User: The target is a cupin from Chloroflexota: MKPDQQYGPVGSRILFENDLVRVWEISLEPGDHLPLHSHALPYLVVTIEATHVRVVEHDGQTYDPTDAPGDVTFREAGQIHELQNISPSRYVNRLIEIKQPHKREE

The starting nanobody is: EVQLQESGGGLVQAGGSLRLSCAASGSVSSIILSGWYRQAPGKQREVVAVITDDGEIKYVDSVKGRFTISRDNAKNTVYLQMNSLKPEDTAVYYCNVVLRRVPLEREWGKGTLVTVSS

All structures and binding effects here are computed predictions that still need testing at the bench.

What happens in the first step, with binder mutations V102W and P103R?

Reply: In the binder's CDR3 loop, V102 rests against target V56, and P103 against target H33. Predicted affinity falls. R103 forms a salt bridge with target E82, but W102 only grazes target Q84, and the backbone hydrogen bonds from binder R101 and L104 disappear. The loop probably fits less well as a result.

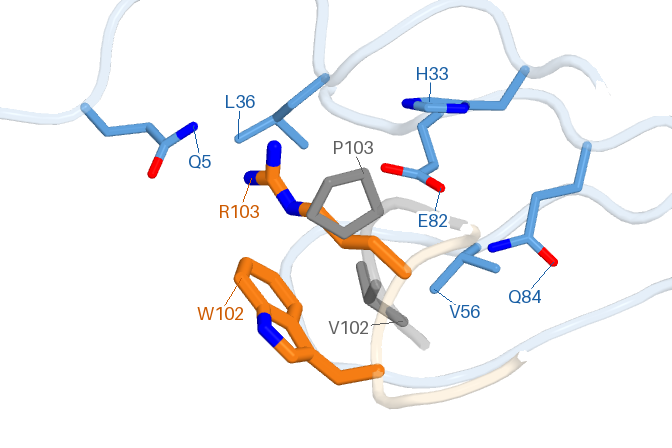
V102W and P103R near target H33, V56, E82 and Q84, with old side chains gray, new ones orange and target residues blue. Only one of the repeated predictions is pictured each time, with dashes for its possible hydrogen bonds; the description keeps to bonds found in a majority of the models.

User: What about E56W with V102H?

Reply: Binder E56, in CDR2, touches target P88, while V102 meets target V56. The variant is far inferior by the score. It has no reliable modelled pose, so contacts cannot show which mutation is responsible.

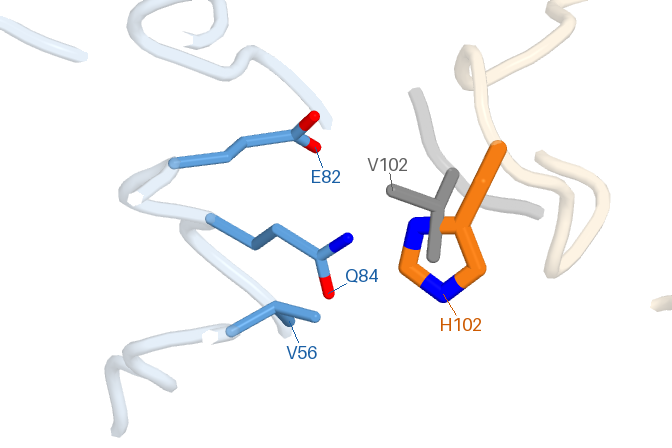
V102H overlaid on the parent pose, near target V56, E82 and Q84.

User: And V50Y with R106K?

Reply: V50, in CDR2, lies against target P88. R106, in CDR3, hydrogen-bonds to the target's P30 backbone, touches G31 and forms a salt bridge with D32. Predicted affinity decreases sharply, and the pose is uncertain. Lysine may not reproduce arginine's hydrogen bonds, or tyrosine may be too bulky.

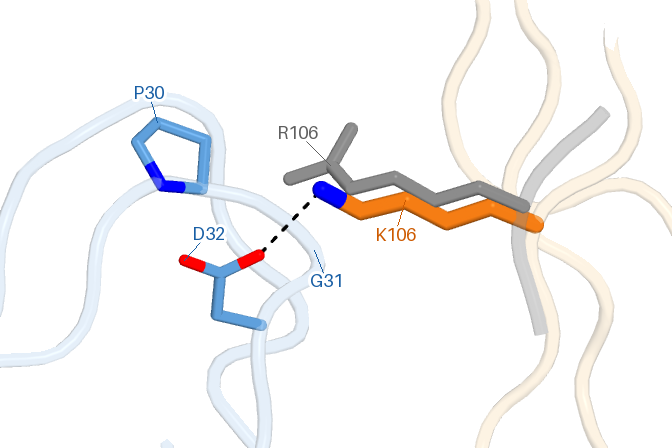
R106K beside target P30, G31 and D32.

User: How do V50M and T52L fare?

Reply: Both original CDR2 residues contact target P88. Predicted affinity falls steeply, with no dependable placement of the binder. Larger side chains may crowd the proline ring.

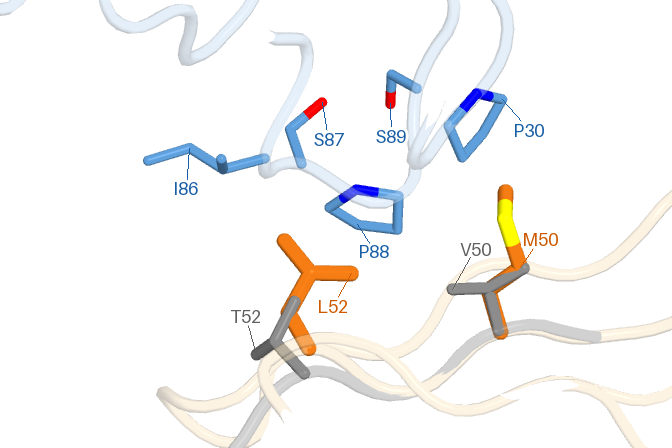
V50M and T52L overlaid on the parent pose, around target P30 and P88.

User: What do K58R and R101I do?

Reply: K58, in CDR2, touches target P88, and R101, in CDR3, makes a backbone hydrogen bond to target Q84. This pair is far inferior by the score. No clear pose emerges, leaving the cause open.

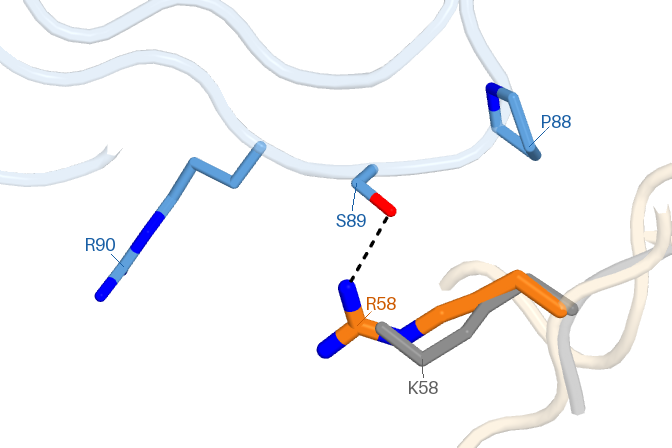
K58R near target P88, S89 and R90.

User: Suppose the step is K58Y with V102R?

Reply: These replace the residues meeting target P88 and V56, respectively. Predicted affinity decreases greatly, and the binding geometry is unresolved. A charged arginine may be a poor partner for the target's nonpolar valine, though the tyrosine could also contribute.

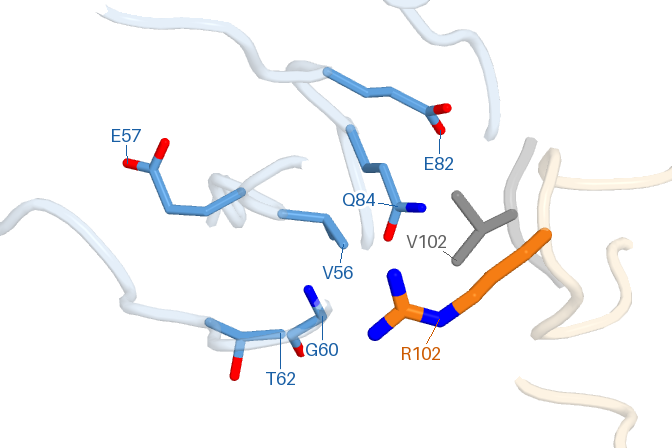
V102R overlaid on the parent pose, near target V56, E57 and E82.

User: What about P103Q and L104N?

Reply: In CDR3, P103 touches target H33. L104 nestles against target G31, H33 and Q84, with a backbone hydrogen bond to E82. Predicted affinity falls a long way, and no trustworthy pose remains. Losing proline's rigidity and leucine's nonpolar bulk may loosen the loop.

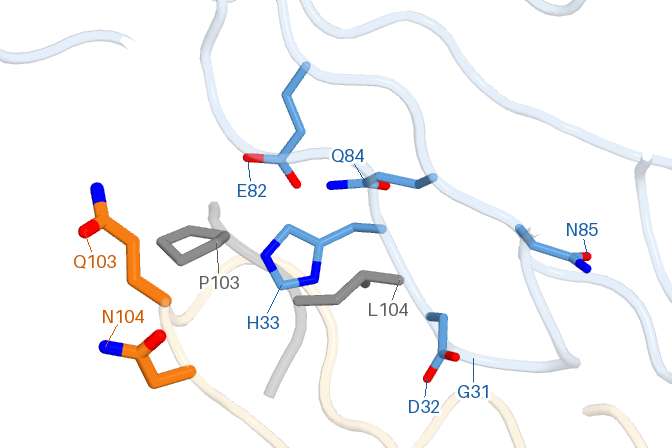
P103Q and L104N overlaid on the parent pose, near target G31, H33 and Q84.

User: And T52L with K58L?

Reply: Binder T52 and K58 both border target P88. The result is far inferior by the score, without a credible pose. Simply adding hydrophobic side chains around this proline seems insufficient; their shape probably matters.

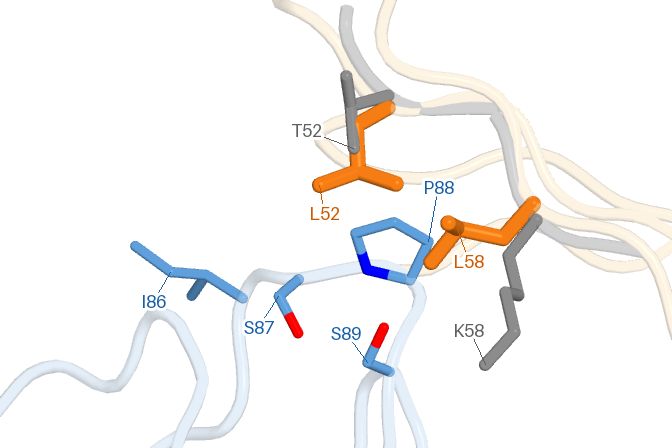
T52L and K58L overlaid on the parent pose, near target P88 and S89.

User: How about P103A and L104T?

Reply: This again changes the proline beside target H33 and the leucine against target G31, H33 and Q84. Predicted affinity decreases sharply. The binder cannot be placed reliably, but the smaller side chains may leave that patch poorly covered.

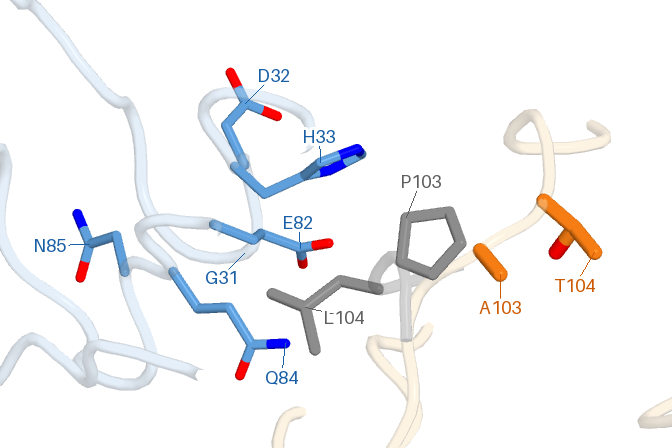
P103A and L104T overlaid on the parent pose, near target G31, H33 and Q84.

User: What follows from T52Y and R106N?

Reply: T52 contacts target P88, and R106 engages target P30, G31 and D32. Predicted affinity falls heavily, with the pose in doubt. Short, neutral asparagine cannot keep the salt bridge, and tyrosine may crowd CDR2.

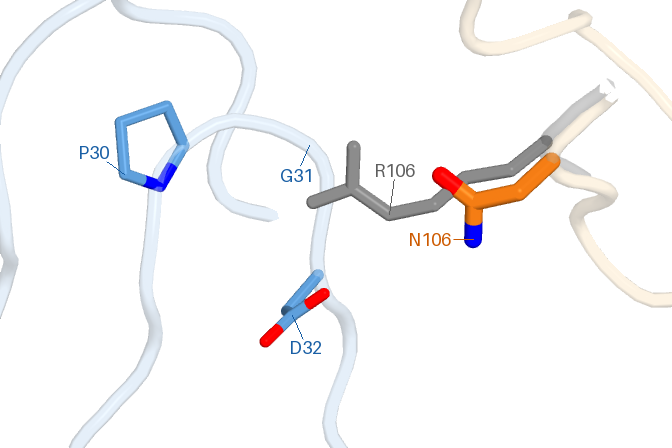
R106N overlaid on the parent pose, beside target P30, G31 and D32.

User: What about K58V with R100E?

Reply: K58 touches target P88, while R100, in CDR3, sits close to the likewise positive target R54. Predicted affinity rises, and this variant replaces the starting design as the parent sequence. E100 forms a salt bridge with R54, V58 keeps the P88 contact, and binder L33 in CDR1 now reaches target P30. Turning repulsion into attraction is a plausible reason, although neither mutation is tested alone.

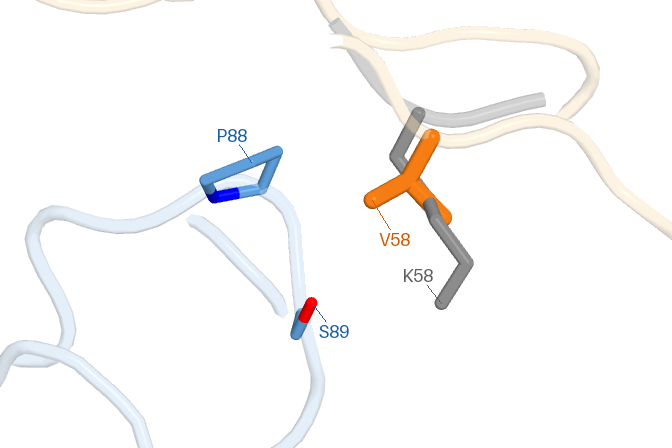
K58V beside target P88 and S89.

User: And R101S with V102F?

Reply: R101 supplies the backbone hydrogen bond to target Q84, and V102 touches target V56. The variant is superior by the score, so both mutations join the parent sequence. S101 keeps the bond, which needs no particular side chain, and F102 spreads across target L36, V56 and E82. That broader coverage may outweigh the lost contacts of binder L33 with target P30 and binder P103 with target H33.

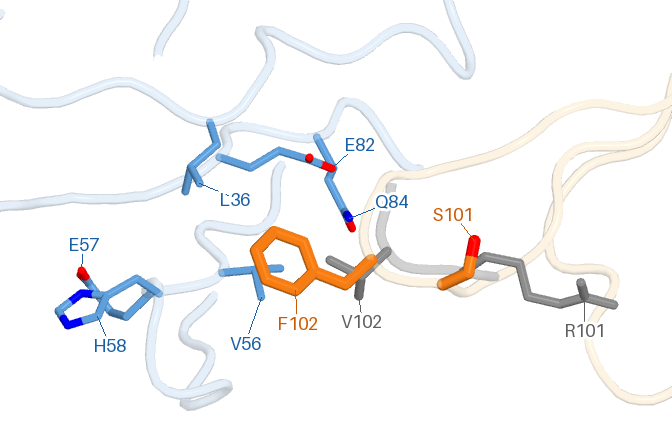
R101S and V102F near target L36, V56, E82 and Q84.

User: What do S34M and T52D do?

Reply: S34, in CDR1, has no consistent target contact, and T52 rests on target P88. Predicted affinity increases, and both mutations are carried forward. M34 also lacks a stable contact, D52 stays against P88, and binder L33 gains contacts with target P30 and P88. The benefit may be indirect, through better seating of CDR1.

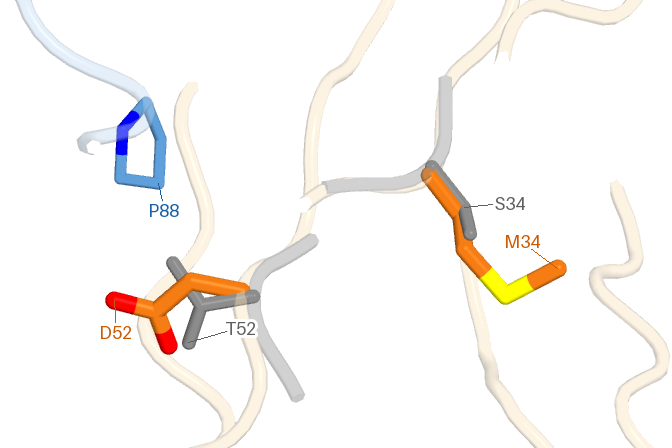
S34M and T52D with target P88.

User: How do F102R and R106Q fare?

Reply: F102 covers target L36, V56 and E82, while R106 holds target P30, G31 and D32. The variant is far inferior to the parent sequence by the score, and its pose is unreliable. Giving up both the aromatic ring and the salt bridge to D32 probably undermines CDR3.

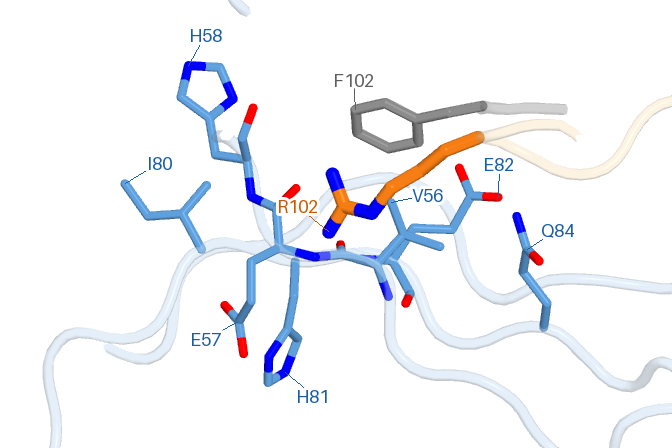
F102R overlaid on the parent pose, near target V56, E82 and Q84.

User: What about D52G and V58A?

Reply: Both CDR2 residues lie against target P88. Predicted affinity is essentially unchanged, and the parent sequence stays. G52 only brushes P88, A58 still contacts it, and binder E56 gains a hydrogen bond to target S89, perhaps offsetting the reduced packing.

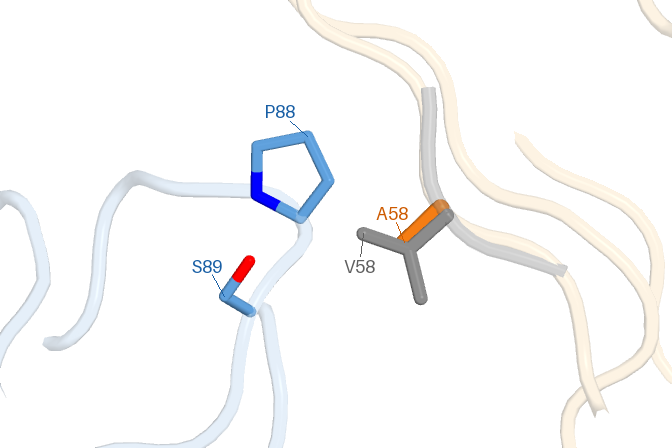
V58A beside target P88 and S89.

User: And V58L with L104I?

Reply: V58 touches target P88, and L104 meets target G31, H33 and Q84 while bonding through the backbone to E82. Predicted affinity decreases, so neither mutation is kept. L58 adds a contact with target P30, while I104 loses G31 but retains the rest. Isoleucine's different branching may fit less well, or leucine may be too large at binder position 58.

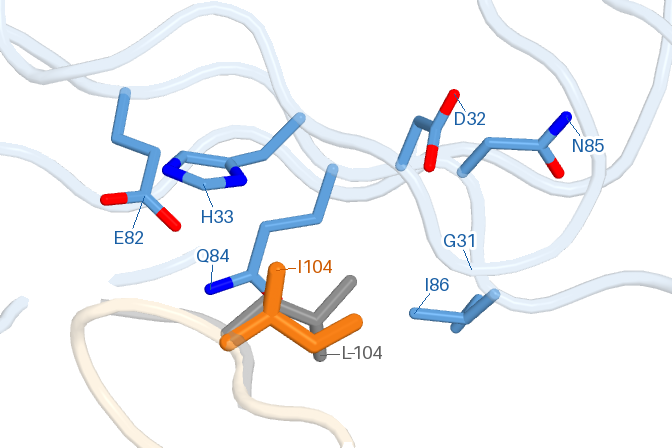
L104I near target G31, H33, E82 and Q84.

User: Which design is best overall?

Reply: The one carrying S34M, T52D, K58V, R100E, R101S and V102F. It is far superior to the start by the score, and its interface is predicted with confidence.

Its sequence is: EVQLQESGGGLVQAGGSLRLSCAASGSVSSIILMGWYRQAPGKQREVVAVIDDDGEIVYVDSVKGRFTISRDNAKNTVYLQMNSLKPEDTAVYYCNVVLESFPLEREWGKGTLVTVSS

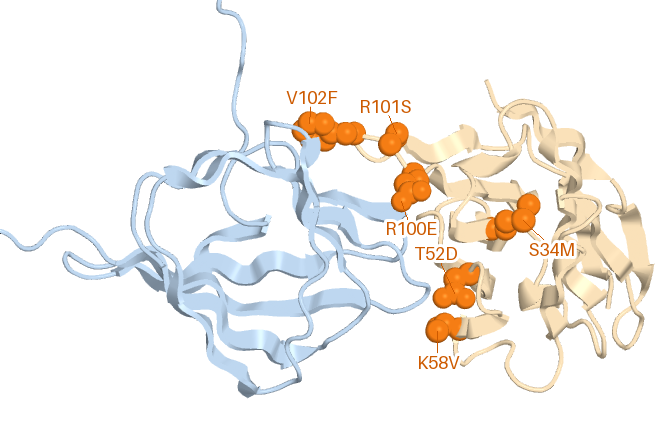
The whole final complex, with the target pale blue, the binder pale orange and side chains that differ from the start as orange spheres.

User: What does this target want from a binder?

Reply: Because mutations come in pairs, individual preferences are inferences. In CDR3, the predictions favor complementary charges: glutamate at 100 facing target R54, and arginine at 106 facing target D32. Between them, they favor phenylalanine at 102 over target L36 and V56, proline at 103, and leucine at 104 against target G31 and H33, with the backbone hydrogen bonds to target Q84 and E82 intact.

Around target P88, they favor nonpolar binder residues L33 and V50, plus compact side chains at 52 and 58. They argue against larger replacements at 50, leucine or tyrosine at 52 and 58, a positive charge at 100 or 102, polar residues at 104, and replacing R106.